Q: The target is YdbB, an uncharacterized protein from Bacillus subtilis.

Target sequence: MSKMQNLLAIANEVKEKHANFSISEVNDHCVRLAVFTGEYDWHHHPDSDELFIVLEGELLIDFKDKETAVLKANDSLLIPKGTVHRTRSYVRTVNLCVEHKQAETVIIEEQPC

Starting binder: GEVIVVKRRPGQRLVRVTIPASEDADAVFRRIAERYPSADPHPEGVRPDPRDPDKQDLYITIDDSVIRELQRDPEFSDYDIMVQQ

Computed backbone of the complex, before any changes:
């Protein structure tokens, strides 16, 4: 039998500067908990959608061809497979990410010009 | 711009290790792999950090189960180690 999890209690025990780890698997998908500040690379997942759910803080999701999404506690956003995006936060942010456990990643190089 | 395509084995995750640009990225990877044998280098996975000109980014795949141990390891505590989403 699975044990009950308090997600913010788990997040509050994070000691490392950045954390992203699996808290549950549902069939062929994983639920990952992240605690972070900073900027991820521009990327996409060609073979998996990605669902972000924010529990605490503020998650910014940038896109190439539309406005930045700003997610606060209790906000969620589905990123369809193949969508180039990056995530960033400047205050301590706790989010879940649900994706296929075999999702591939394509990192996109940023060009300043 | 260049595109880095990362394919990973089941149970592994992509990790970005940000290190000083003055350090030898191959040597850092070898030190990681000595302690964490599941680490695999991405052959083209070293690039200047677009956020800090004094840093470079090393991309590796590694077993998900050991990442938190790697992040807490005193040998690597000066590096910024981020599991990619």
């Amino acid at each position: 039998m699975s044990k009950m999890q308090n997600l913010l209690a788990i997040a509050n025990e994070v000691k490392e500067k950045h954390a992203n780890f699996s808290i549950s698997e549902v069939n062929d998908h994983c639920v990952r908990l992240a605690v972070f500040t900073g900027e991820y690379d521009w990327h996409h997942h060609p073979d998996s959608d990605e669902l972000f759910i924010v529990l605490e803080g503020e998650l910014l999701i940038d896109f190439k061809d539309k406005e930045t999404a700003v997610l606060k506690a209790n906000d969620s956003l589905l990123i369809p497979k193949g969508t180039v995006h990056r995530t960033r936060s400047y205050v301590r942010t706790v989010n879940l990410c649900v994706e296929h456990k075999q999702a591939e990643t394509v990192i996109i190089e940023e060009q300043p010009c | 711009g260049e595109v880095i395509v990362v394919k990973r084995r089941p149970g592994q995750r992509l990790v970005r290790v940000t290190i000083p640009a003055s350090e030898d990225a191959d040597a850092v990877f070898r030190r990681i792999a000595e302690r964490y044998p599941s680490a695999d280098p991405h052959p083209e996975g070293v690039r200047p950090d677009p956020r800090d000109p004094d840093k470079q980014d090393l991309y590796i795949t590694i077993d998900d189960s050991v990442i938190r141990e790697l992040q807490r390891d005193p040998e690597f505590s000066d590096y910024d180690i981020m599991v990619q989403q």

A: All structures and binding outcomes here are predictions, with no experimental measurements behind them.

Q: What happens with I to Y at binder position 4 and Y to R at position 59?

A: The pair is predicted to be tolerated, without a gain, so the starting design remains the current lead. Y4 keeps the backbone hydrogen bond to target I107 and adds packing there and on E109. R59 trades a hydrogen bond to target D41 for salt bridges with D41 and E109. These extra contacts bring no evident benefit.

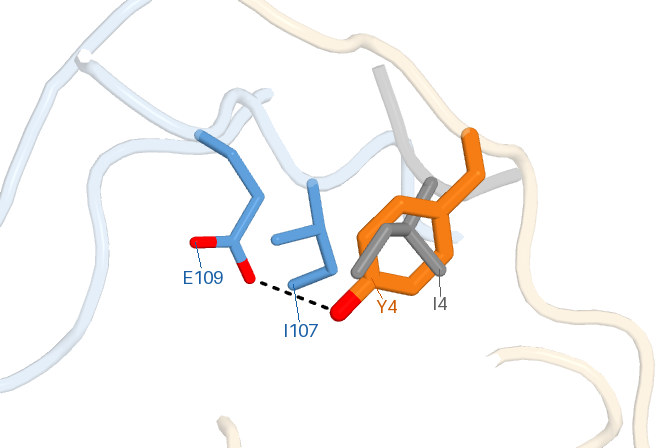
I to Y at position 4, with the old side chain gray, the new one orange, and target I107 and E109 blue. Each close-up shows one of several predicted models, with close polar atoms joined by dashes; the description keeps to bonds found in a majority of the models.

Q: And E to K at position 2 with K to Y at position 7?

A: Predicted affinity is slightly lower. K2 removes a like-charge pairing with target E109, but Y7 gives up the salt bridge to target E104, which may outweigh that relief.

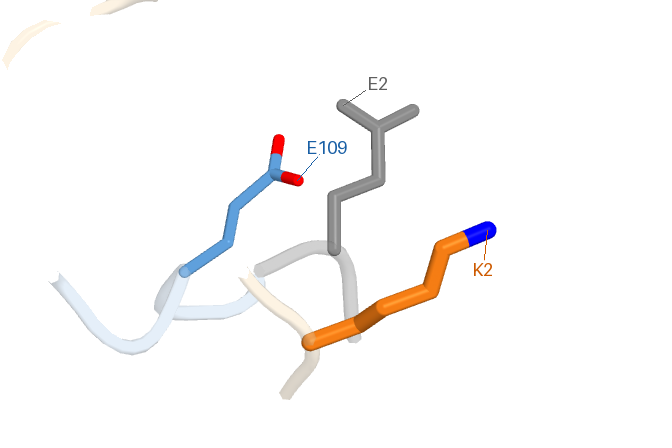
E to K at position 2, beside target E109.

Q: What about R to N at position 47 and R to M at position 72?

A: This variant is predicted to bind worse. Salt bridges to target D41 and E16 disappear, although M72 rests against E16. Neutral side chains probably suit these acidic partners less well.

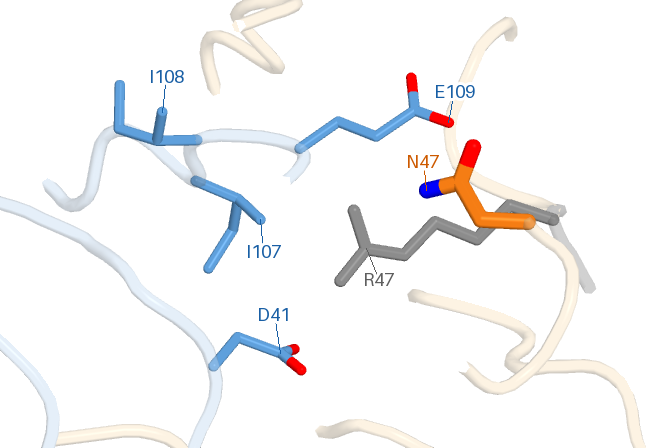
R to N at position 47, with target D41 and E109.

Q: R to D at position 13 and D to Y at position 80?

A: Predicted affinity is about the same, and neither is kept. D13 turns repulsion from target R32 into a salt bridge but loses the bridge to target E99. Y80 exchanges a hydrogen bond to target H18 for packing against K17 and H18 and a bond to the T37 backbone.

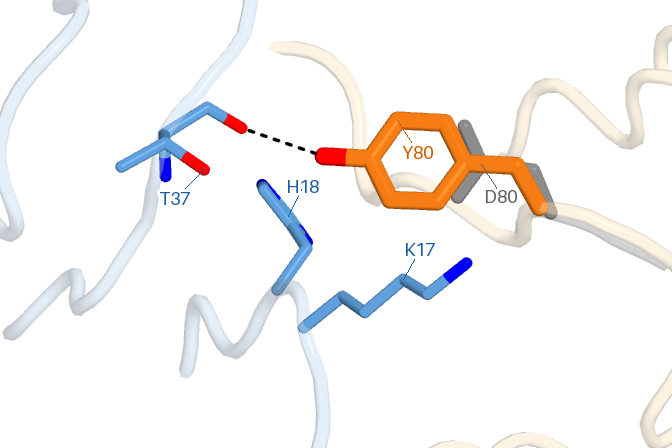
D to Y at position 80, with target K17, H18 and T37.

Q: How about E to R at position 2, V to E at 3, K to R at 7 and D to E at 64?

A: Together they are predicted to improve binding, and this becomes the current lead. R2 replaces repulsion from target E109 with a salt bridge, and E3 lies against target V106 and I108. E64 preserves the bridge to target R32, while R7 loses hold of target E104. Charge matching and packing plausibly help, but no replacement is isolated.

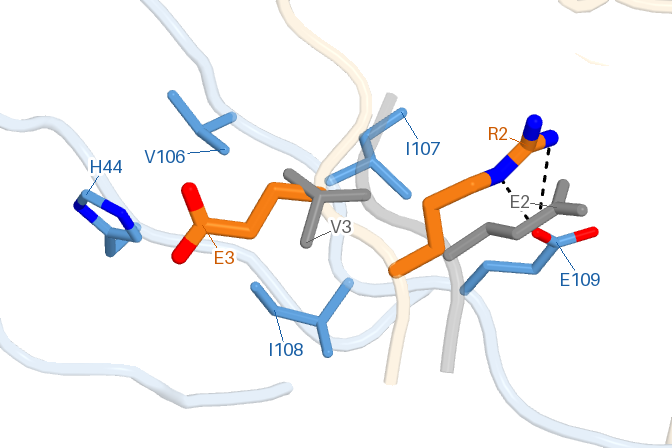
E to R at position 2 and V to E at 3, with target V106, I108 and E109.

Q: From there, P to W at position 50, E to S at 64, Q to H at 71 and Q to I at 85?

A: The calculation strongly disfavors them. S64 loses the salt bridge to target R32. I85 leaves target F52 and T105 for A34, F36, Y40 and T87, whereas W50 and H71 retain their old partners and add packing. The lost bridge or the relocated binder tail could be responsible.

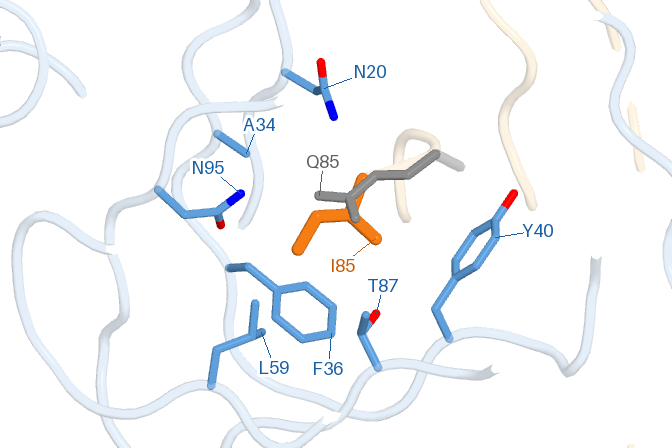
Q to I at position 85, with the old binder overlaid on the new pose and target A34, F36, Y40 and T87.

Q: What of R to E at both positions 9 and 13?

A: That is predicted to impair binding. E13 bridges to target R32 where arginine bridges to E99, and position 9 has no stable contact either way. Binder V6 also loses packing on target T105 and I107, but the contacts give no clear cause.

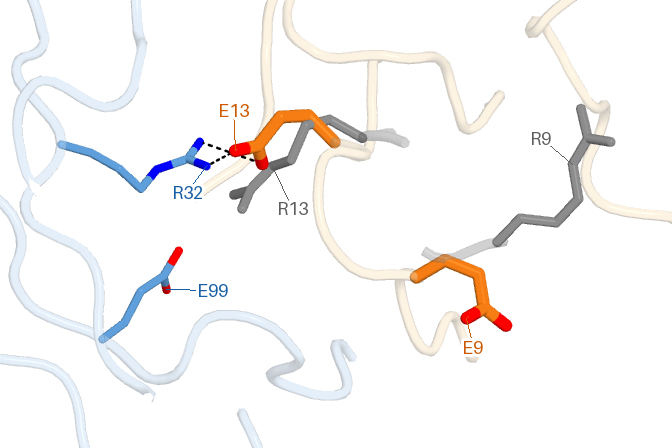
R to E at positions 9 and 13, with target R32 and E99.

Q: R to H at position 2 and V to L at position 6?

A: Predicted affinity is lower. H2 loses both the salt bridge and the backbone bond to target E109. L6 meets target V106 instead of pairing with the T105 backbone. Binder E3 now pairs with target E109, suggesting that the strand has slipped out of register.

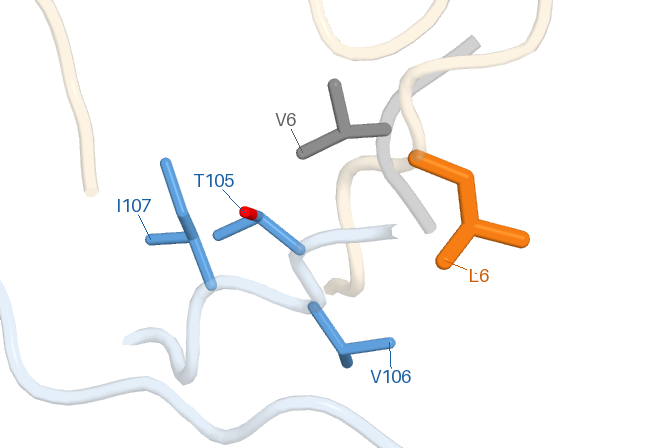
V to L at position 6, with target T105, V106 and I107.

Q: And E to V at position 3, P to H at 50, E to L at 64 and R to D at 68?

A: The set is predicted to be severely damaging. No reliable binding arrangement emerges, so new contacts cannot be read. In the current lead, E64 and R68 bridge to target R32 and E16; removing one charge and reversing the other plausibly undermines that helix's grip.

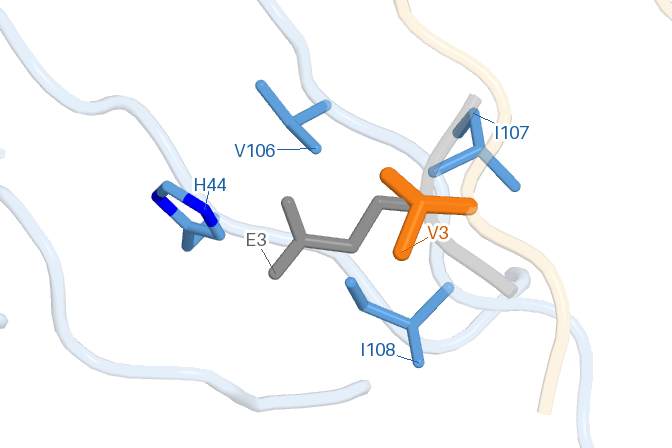
E to V at position 3, with target V106, I107 and I108.

Q: What about R to E at position 2 and E to R at position 3?

A: The swap is disfavored by the calculation. E2 touches target I108 instead of bonding to E109, and R3 only grazes target V106 and I108. Binder I4 and V6 lose their backbone bonds to the target. Net charge is unchanged, so placement appears to matter.

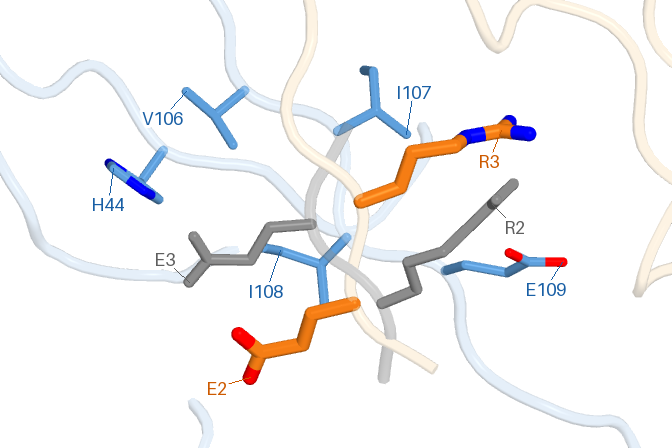
R to E at position 2 and E to R at 3, with target V106 through E109.

Q: G to Q at position 1 and Q to F at position 84?

A: The variant is predicted to bind worse. Both positions go from glancing contact to packing, Q1 on target I108 and F84 on target Y40 and D41. However, binder R2 loses its bridge to target E109, which may cost more.

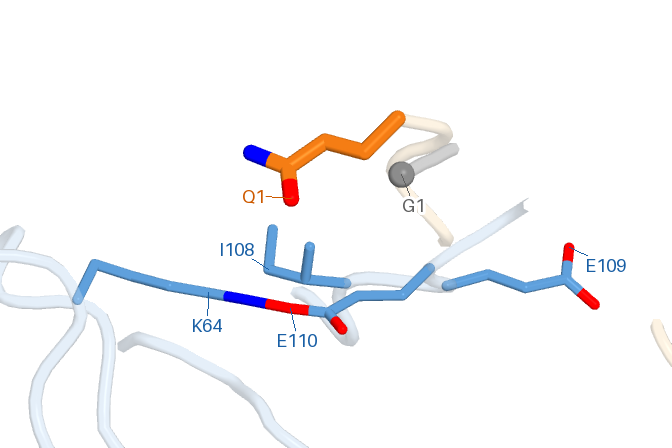
G to Q at position 1, with target I108, E109 and E110.

Q: How do Y to R at position 59 and I to N at position 81 fare?

A: They are predicted to be tolerated, with little change, and the current lead stands. R59 again bridges to target D41 and E109, while position 81 still only brushes target H18. Binder R2 loses its own bridge to E109, so the arginines may compete.

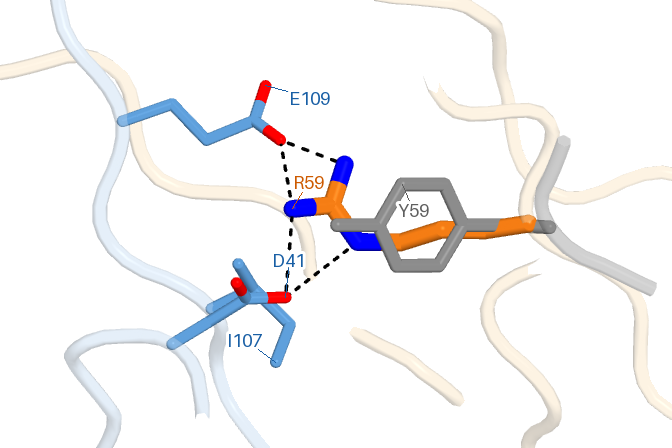
Y to R at position 59, with target D41, I107 and E109.

Q: R to K at position 8 and D to S at position 49?

A: Predicted affinity is slightly higher, and both join the current lead. K8 keeps the hydrogen bond to the target's A103 backbone, and S49 loses a faint contact with target P112. Binder L14 gains packing on target T105 and I107, but the contacts offer no clear explanation.

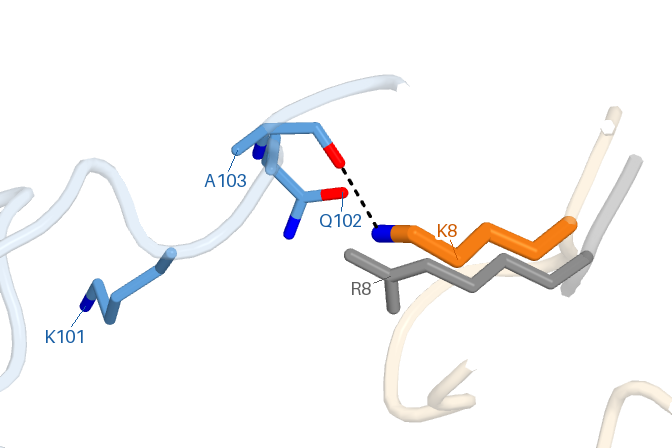
R to K at position 8, with target K101, Q102 and A103.

Q: What about V to S at position 5, K to W at 8, V to N at 83 and Q to K at 84?

A: These are predicted to impair binding greatly. S5 trades packing on target V106 for a hydrogen bond to E104. W8 loses the bond to target A103, and N83 the one to target Y40. K84 gains salt bridges to target E50 and E99, apparently too little compensation, though blame cannot be divided.

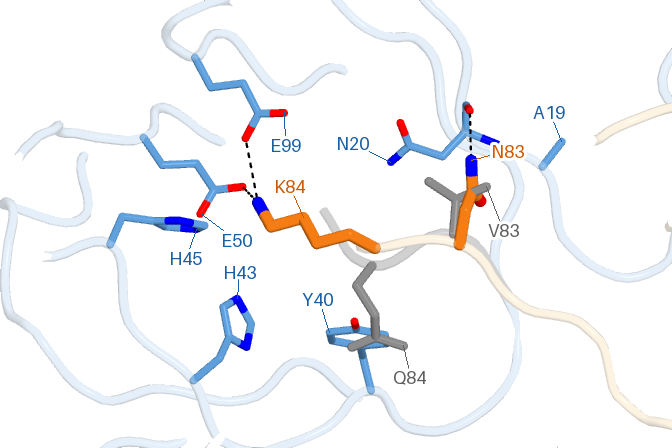
Q to K at position 84 and V to N at 83, with target N20, Y40, H45, E50 and E99.

Q: And R to E at position 13 with P to L at position 43?

A: The pair is predicted to be advantageous and enters the current lead. E13 bridges to target R32 rather than repelling it, though it now sits near the like-charged target E99. L43 makes no lasting target contact, but binder R47 on the same strand gains bonds to target I108 and E110. Removing proline may settle that strand. Since an acid at position 13 brings no gain in the earlier combinations, E13 alone cannot be credited.

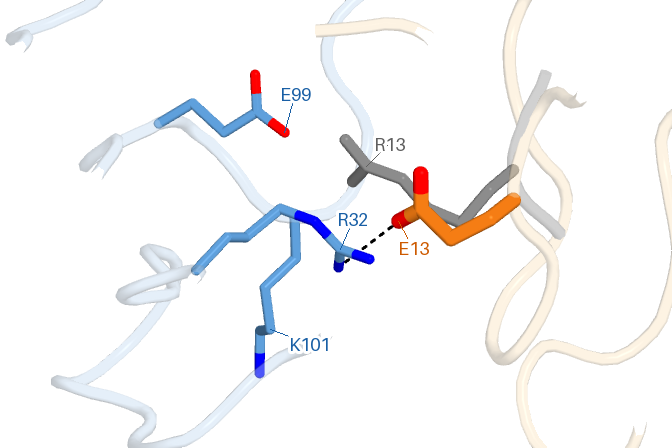
R to E at position 13, with target R32, E99 and K101.

Q: Which design is best overall?

A: That variant, which is predicted to bind far better than the start. Its replacements give it R2, E3, R7, K8, E13, L43, S49 and E64.

Final binder: GREIVVRKRPGQELVRVTIPASEDADAVFRRIAERYPSADPHLEGVRPSPRDPDKQDLYITIDESVIRELQRDPEFSDYDIMVQQ

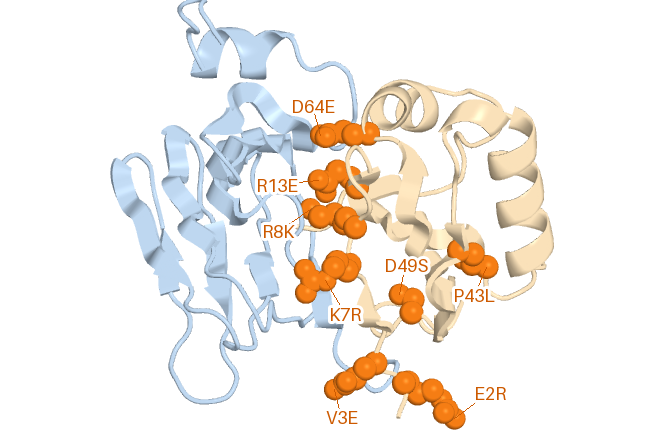
The final complex, with the target pale blue, the binder pale orange and side chains that differ from the start as orange spheres.

Q: What does this target want from a binder?

A: The predictions favor a strand paired with target T105 to I107 through the backbones of binder I4 and V6, with nonpolar V5 against target V106. Around it they favor matching charges: arginines at binder positions 16, 47 and 51 for target D41, arginines at 68 and 72 for target E16, and an acid at 64, perhaps also 13, for target R32. At the binder's tail, nonpolar M82 and V83 cover target H18, Y40 and N20, while polar Q85 hydrogen-bonds to target N20, T87 and N95.

They disfavor variants that disturb the strand pairing, strip the charges at 47, 64, 68 or 72, or remodel positions 83 to 85, although each lesson rests on combined replacements. Extra contacts alone do not ensure higher predicted affinity.